# Side-chain changes in a minibinder against ribosomal protein bS16

The starting design is a helical minibinder of 69 residues that sits against bS16, a protein of the small ribosomal subunit, here from the Terrabacteria group.

Target: MVKIRLRRVGAKHRPSYRVVVADSRSPRDGRFIEIIGHYNPLTDPSTVNINEEKALKWLKLGAQPTDTVYSLLRKSGIMDKSEHREGSKREAIADKETK

Starting design: MIERLEKMSPKEPMAFSKELASKSPEARILGKTGERKYNRHLKAGNKDKAIDTLQMHILTMLEVLEDEQ

The two are predicted to dock like this:
């Protein structure tokens, strides 16, 4: 299974993260397939930079974002584009239930 | 986890953040930063942003702590 998750970078006491695509069996700081973004929660406001094209590519291939990455993608507007699924579907059901 | 955070009472996210912050040095740094931003937004009158910021830091801490197991 392929996941989109955080990979720790930065100094020992100054955590910062890359947003990466990796095999779910790989350790957080081990091998990864592709870097798609950057997340620094220590800045105020947080620094978030996600490559939209790469994120959409991997989401279409079935990559599974962690809860953290999902929230980052939503705040960046990327999940709205992925969830729209261009087509004639009746996506107008008002309740966007997350359950 | 996002759904669990949304189901918490409005006052529980700070207590949860402090609990997570006690579990590792990385989580502590994330939690302290989240608390500082939360308080800044409250002082500015931006309750929604304060809660949103704290929830984002909680998610980050949970991911970090799960990887440390």
């Amino acid at each position: 299974m392929v996941k989109i998750r955080l990979r720790r970078v930065g100094a020992k006491h100054r955590p910062s993260y890359r947003v990466v695509v990796a095999d779910s069996r790989s350790p957080r700081d081990g091998r990864f397939i592709e870097i798609i973004g950057h997340y620094n929660p220590l800045t105020d406001p947080s620094t978030v930079n996600i490559n939209e094209e790469k994120a959409l590519k991997w989401l279409k291939l079935g990559a599974q974002p962690t809860d953290t990455v999902y929230s980052l993608l939503r705040k960046s507007g990327i999940m709205d584009k992925s969830e729209h699924r261009e087509g004639s579907k009746r996506e107008a059901i008002a309740d966007k239930e997350t359950k | 986890m996002i759904e669990r955070l949304e189901k918490m009472s409005p006052k529980e996210p700070m207590a949860f953040s402090k609990e997570l912050a006690s579990k590792s040095p990385e989580a502590r740094i994330l939690g302290k930063t989240g608390e500082r931003k939360y308080n800044r937004h409250l002082k500015a009158g931006n309750k929604d942003k304060a809660i949103d910021t704290l929830q984002m830091h909680i998610l980050t801490m949970l991911e970090v702590l799960e990887d440390e197991q």

The binder's helix 3 runs from the target's Arg8 and Pro15 to the loop spanning Pro41 to Ser46. Helix 4 lies across the target's strand residues Leu6, Tyr17 and Tyr39 and the helix bearing Thr68 and Lys75. The binder's amino terminus also reaches that helix.

All structures here are computed, and every statement about binding comes from a predicted assessment of the interface, with nothing measured. Each mutant is compared with the reference, the best design up to that point.

## Aspartate 52 to alanine

Changing aspartate 52 to alanine in helix 4 leaves predicted binding about the same. The salt bridge to the target's Lys75 disappears, as does the contact between that lysine and the binder's Met56, so neither appears essential. The starting design remains the reference.

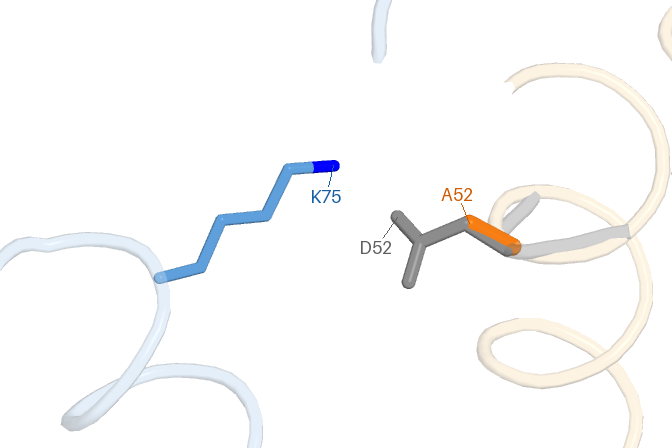
Aspartate 52 to alanine beside the target's Lys75, with the old side chain gray, the new one orange and target residues blue. Here and below, any dashes link polar atoms that lie close in one sampled model; only those that persist from model to model count as bonds in the text.

## Valine 64 to lysine

The predicted effect of valine 64 to lysine, also in helix 4, is neutral. Lysine keeps valine's contact with the target's Tyr17 and adds a hydrogen bond to the Leu6 backbone. The cost of ordering a long, flexible side chain may cancel that gain. Valine stays.

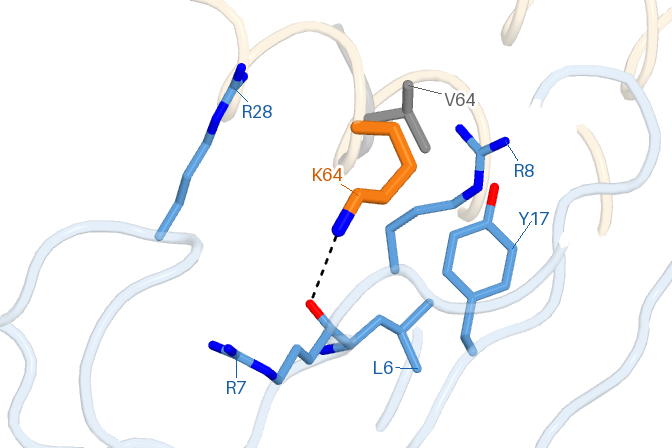
Valine 64 to lysine among the target's Leu6, Arg7, Arg8, Tyr17 and Arg28.

## Glutamate 63 to isoleucine

Glutamate 63 to isoleucine gives a poorer predicted binder. From helix 4, the glutamate hydrogen-bonds to the target's Leu6 backbone, Thr66 and Thr68. Isoleucine has no polar group to offer these partners and merely rests against Thr68. The binder's Glu26 also shifts toward the target's His13, giving up contacts with Arg8, Pro15 and Tyr17.

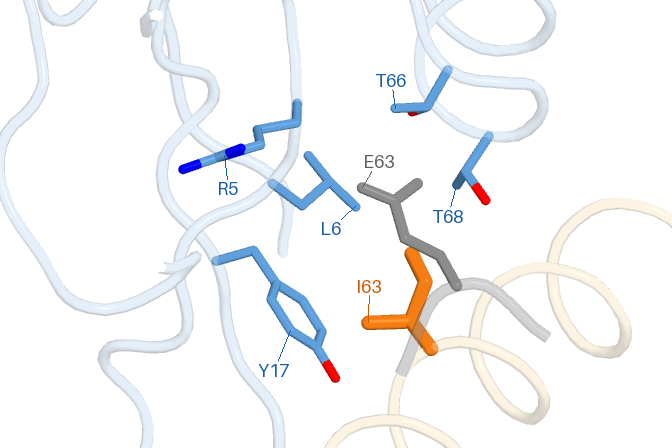
Glutamate 63 to isoleucine near the target's Leu6, Thr66 and Thr68.

## Methionine 14 to leucine

With methionine 14 to leucine, the design is about as likely to bind as before, by the model. Neither side chain at this helix 2 position engages the target. The binder's Met1 loses its backbone hydrogen bond to the target's Asp67, and Ile2 leaves the target's Tyr70, without evident cost. The change is dropped.

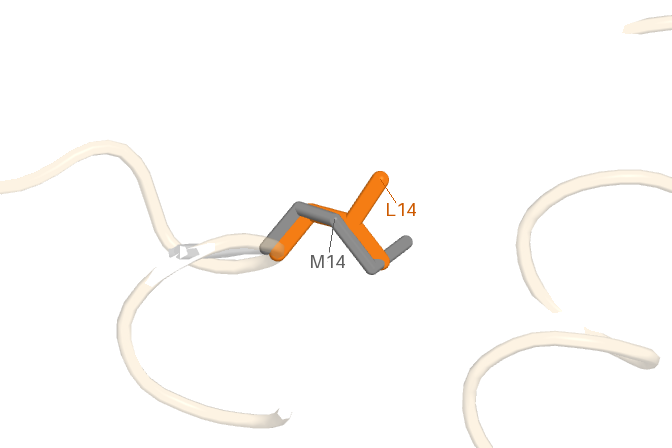
Methionine 14 to leucine, with no target residue close enough to draw.

## Proline 13 to leucine

Proline 13 to leucine is computed to be favorable, and this mutant becomes the reference. The contacts do not explain why: neither residue has a lasting contact with the target, and the binder's Glu26 even loses some packing against the target's Arg8. Leucine generally suits a helix better than proline does, so it may steady helix 2.

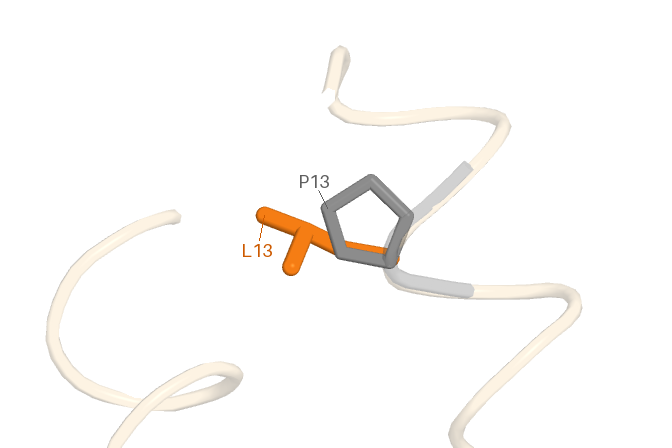
Proline 13 to leucine, with no target residue within drawing range.

## Glutamate 26 to proline

The mutant with glutamate 26 to proline is expected to be a weaker binder. This helix 3 glutamate forms a salt bridge with the target's Arg8, hydrogen-bonds to Tyr17 and lies against Pro15. Proline only grazes Arg8, and the binder's Thr60 also loses touch with Tyr17. The missing carboxylate is a likely cause.

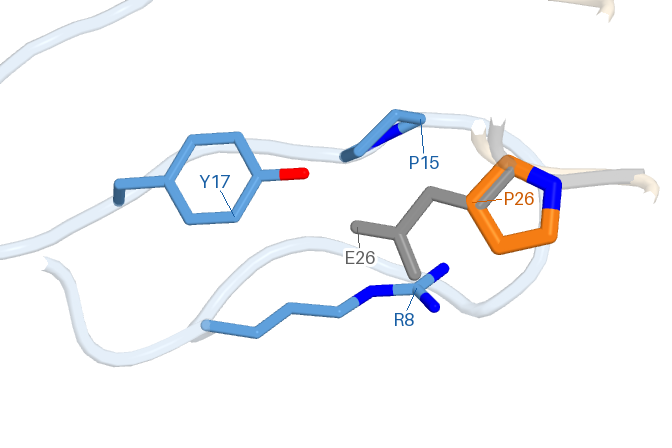
Glutamate 26 to proline beside the target's Arg8, Pro15 and Tyr17.

## Leucine 59 to asparagine

For leucine 59 to asparagine, in helix 4, the predicted effect is negative. The binder's backbone still hydrogen-bonds to the target's Thr68, and the side chain still touches it, but packing against the target's Asp67 is gone. A smaller, polar residue probably covers this surface less well.

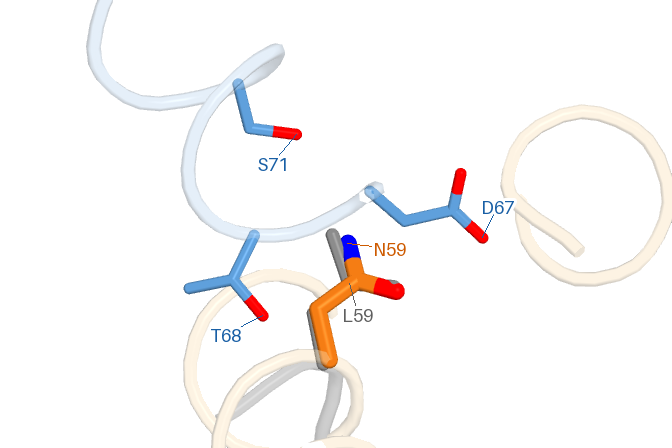
Leucine 59 to asparagine against the target's Asp67, Thr68 and Ser71.

## Glutamate 63 to tyrosine

Glutamate 63 to tyrosine makes the design much less likely to bind, by the model. Tyrosine keeps a hydrogen bond to the target's Leu6 backbone, but lies against Leu6 and Tyr17 and abandons Thr66 and Thr68. The binder's Glu26 and Val64 lose their contacts with Tyr17, and Ile29 leaves the target's Pro15. The ring seems to disturb its neighbors while doing only part of glutamate's job.

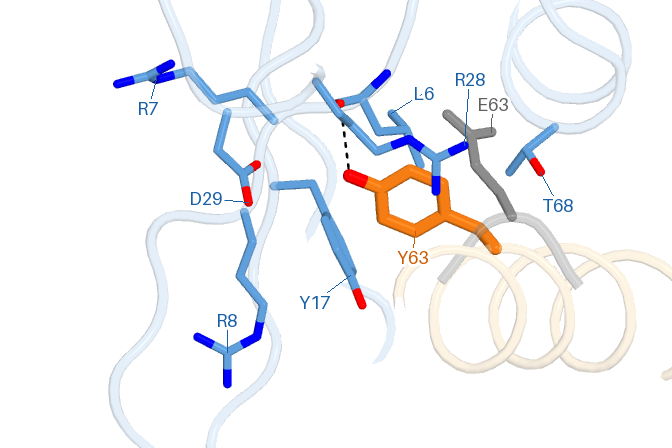
Glutamate 63 to tyrosine near the target's Leu6, Tyr17 and Thr68.

## Glutamate 26 to tryptophan

Changing glutamate 26 to tryptophan is computed to be unfavorable. The indole lies against the target's Arg8 and Lys12, but the Arg8 salt bridge, Tyr17 hydrogen bond and Pro15 contact are lost. The binder's Thr60 again parts from Tyr17. Together with the proline result, this suggests that the site needs glutamate's charge and hydrogen bonding, which bulk cannot replace.

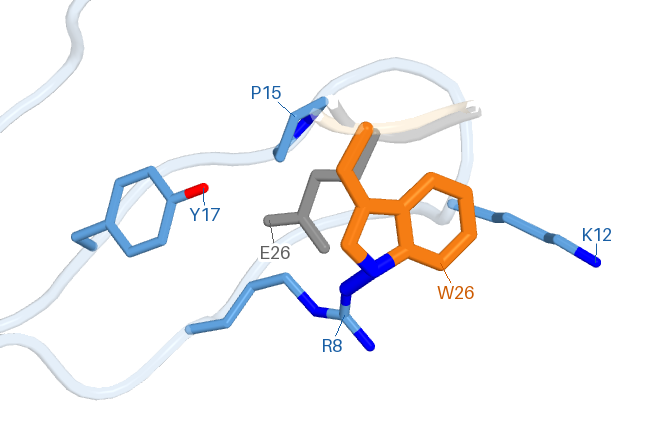
Glutamate 26 to tryptophan among the target's Arg8, Lys12, Pro15 and Tyr17.

## Isoleucine 2 to threonine

Isoleucine 2 to threonine, in helix 1, makes no appreciable difference to predicted binding. Isoleucine sits against the target's Asp67 and Tyr70, whereas threonine just brushes Asp67 and Ser71. The binder's Glu26 meanwhile regains its packing with the target's Arg8. The amino-terminal contact looks dispensable, though the reference keeps isoleucine.

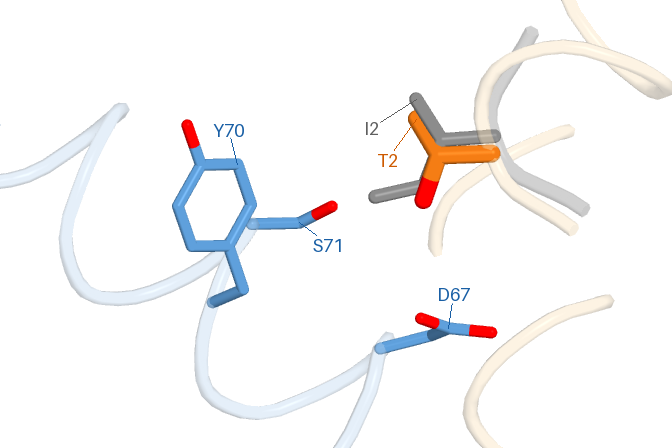
Isoleucine 2 to threonine near the target's Asp67, Tyr70 and Ser71.

## Leucine 59 to lysine

Leucine 59 to lysine yields a poorer predicted binder. Lysine retains the contacts with the target's Thr68 and adds a hydrogen bond to Ser71, yet like asparagine it gives up the target's Asp67. The binder's Ile2 and Thr60 also lose the target's Tyr70 and Tyr17, respectively. Both polar replacements point to leucine's nonpolar packing as the useful feature.

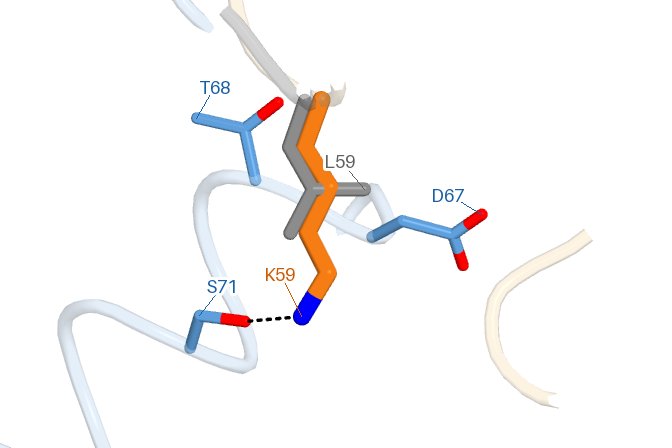
Leucine 59 to lysine beside the target's Asp67, Thr68 and Ser71.

## Histidine 57 to phenylalanine

With histidine 57 to phenylalanine, in helix 4, the design is expected to be a stronger binder, and the change is carried forward. Histidine's hydrogen bond to the target's Pro41 backbone is lost, but phenylalanine stays against the proline, where a nonpolar ring may be the better match. The binder's Arg36 and Lys37 also gain salt bridges to the target's Asp44 relative to the reference, and Glu26 gains packing with Arg8. The benefit may therefore be partly indirect.

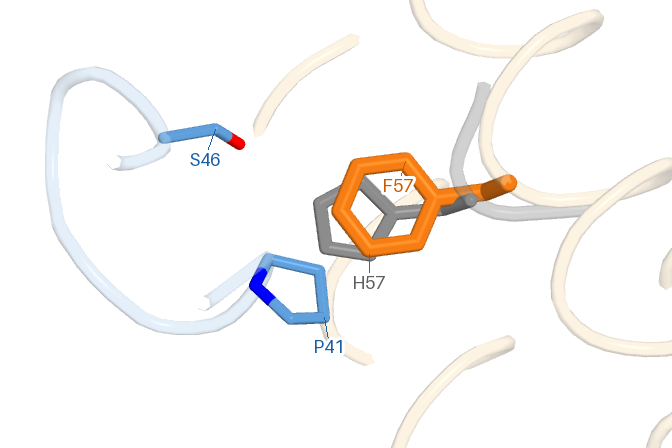
Histidine 57 to phenylalanine next to the target's Pro41 and Ser46.

## Threonine 60 to asparagine

The predicted effect of threonine 60 to asparagine is positive, making this mutant the new reference. From helix 4, threonine touches the target's Tyr17 and Tyr39 and hydrogen-bonds to the latter. Asparagine keeps only the Tyr17 contact, so the contacts alone do not account for the gain. Removing a beta-branched side chain might ease the local fit.

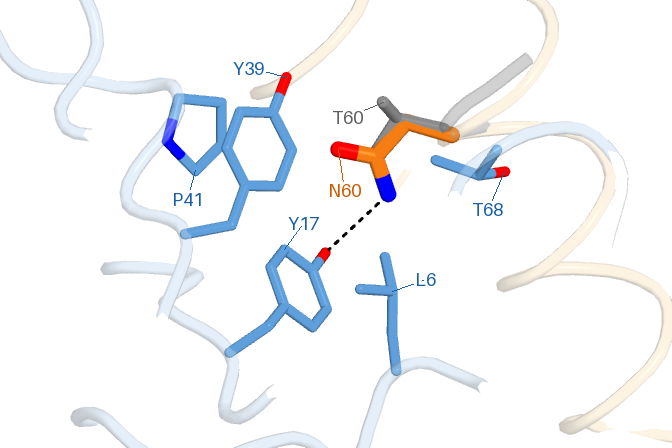
Threonine 60 to asparagine among the target's Leu6, Tyr17, Tyr39, Pro41 and Thr68.

## Aspartate 52 to histidine

Aspartate 52 to histidine is computed to be neutral and is not kept. In this reference the aspartate only skims the target's Lys75, and histidine does likewise. As with alanine, the binder's Met56 loses its Lys75 contact without apparent penalty.

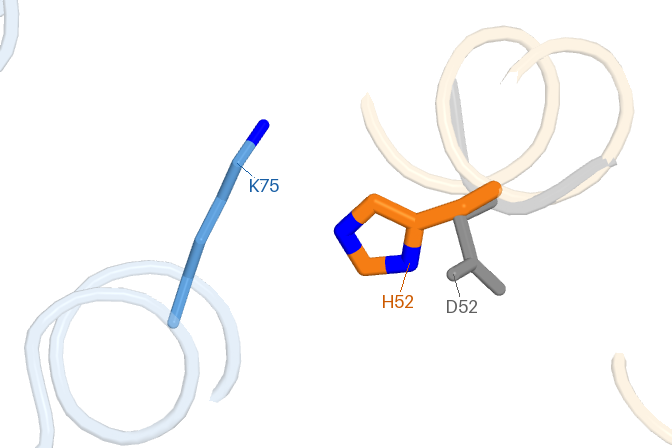
Aspartate 52 to histidine near the target's Lys75.

## Asparagine 60 to glycine

By the model, asparagine 60 to glycine leaves the design less likely to bind. The contact with the target's Tyr17 vanishes, and only a faint approach to Thr68 appears in its place. Glycine probably leaves a gap, and its flexibility may loosen helix 4. Asparagine stays.

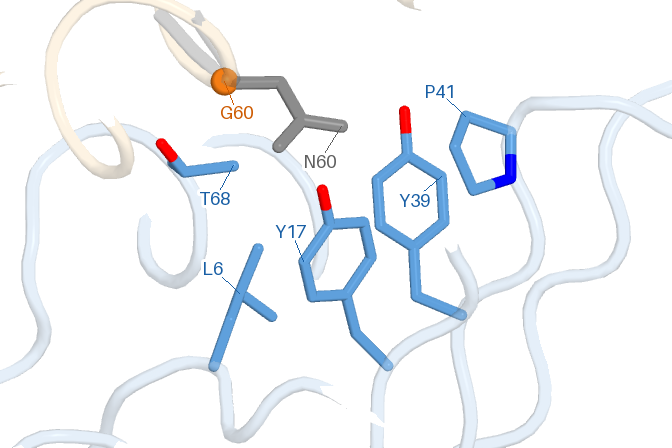
Asparagine 60 to glycine near the target's Tyr17, Tyr39 and Thr68.

## Lysine 37 to arginine

Lysine 37 to arginine, in helix 3, gives an equally good predicted binder. Both side chains hydrogen-bond to the target's Ser46 and to the backbone of Pro41 and Thr43. Arginine adds the Leu42 backbone but trades the Asp44 salt bridge for simple packing, which may even out. The reference keeps lysine.

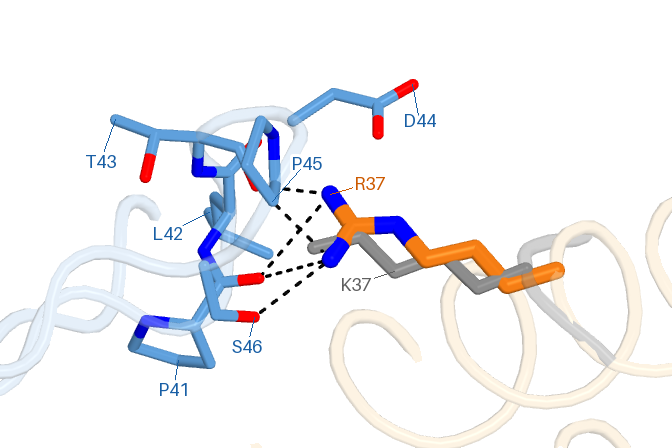
Lysine 37 to arginine along the target's loop from Pro41 to Ser46.

## Glutamate 63 to glycine

The mutant with glutamate 63 to glycine is expected to be a far weaker binder. Glycine holds none of the contacts with the target's Leu6, Thr66 and Thr68. The loss spreads along helix 4, where Met56 leaves the target's Thr68 and Lys75, and Val64 leaves Tyr17. Isoleucine, tyrosine and glycine all lack the hydrogen bonds to the threonines, suggesting that this network anchors the helix.

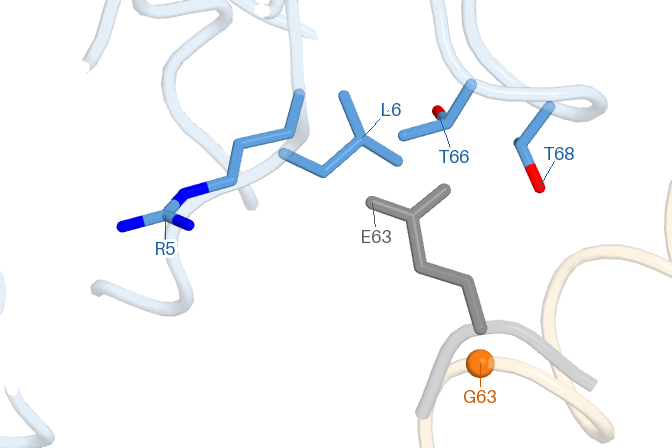
Glutamate 63 to glycine near the target's Arg5, Leu6, Thr66 and Thr68.

## Lysine 49 to alanine

Lysine 49 to alanine leaves predicted binding essentially unchanged. Neither residue at this helix 4 position makes a persistent contact with the target, so there is little to lose or gain. The change is not adopted.

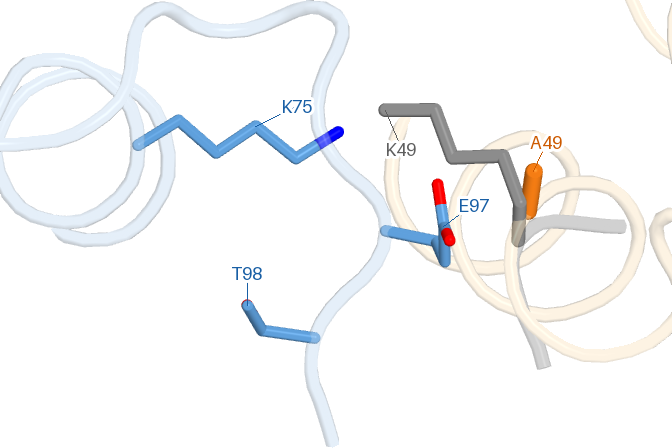
Lysine 49 to alanine, with the target's Lys75, Glu97 and Thr98.

## The resulting design

The best design carries proline 13 to leucine, histidine 57 to phenylalanine and threonine 60 to asparagine. It is a far better predicted binder than the start, and its interface is modelled with confidence.

Final design: MIERLEKMSPKELMAFSKELASKSPEARILGKTGERKYNRHLKAGNKDKAIDTLQMFILNMLEVLEDEQ

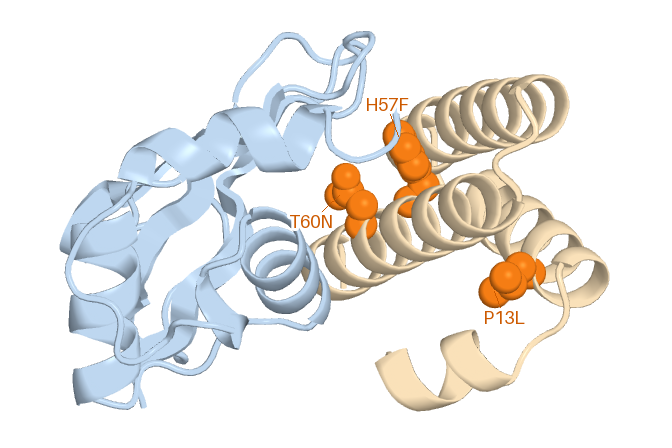
The final complex, with the target pale blue, the binder pale orange and the side chains that differ from the start as orange spheres.

## What this target wants from a binder

The predictions favor well-placed binder carboxylates, above all Glu63, which links the target's Leu6 backbone, Thr66 and Thr68. Glu26 serves the target's Arg8 and Tyr17 in a similar way. The nonpolar, aromatic and small replacements tried at these positions are all computed to be unfavorable.

Along helix 4, the model prefers leucine at 59 against the target's Asp67 and Thr68, phenylalanine at 57 against Pro41, and asparagine at 60 against Tyr17. It disfavors polar residues at 59 and glycine at 60. On helix 3, either lysine or arginine at 37 suits the target's loop around Asp44. The binder's Arg36 and Arg40 also pair with that aspartate, though neither is tested.

Away from the interface, leucine is favored over proline at binder position 13, while positions 2, 14, 49, 52 and 64 tolerate the changes tried. An extra hydrogen bond does not by itself improve predicted binding, so the priority is to keep the glutamate anchors and the packing around them.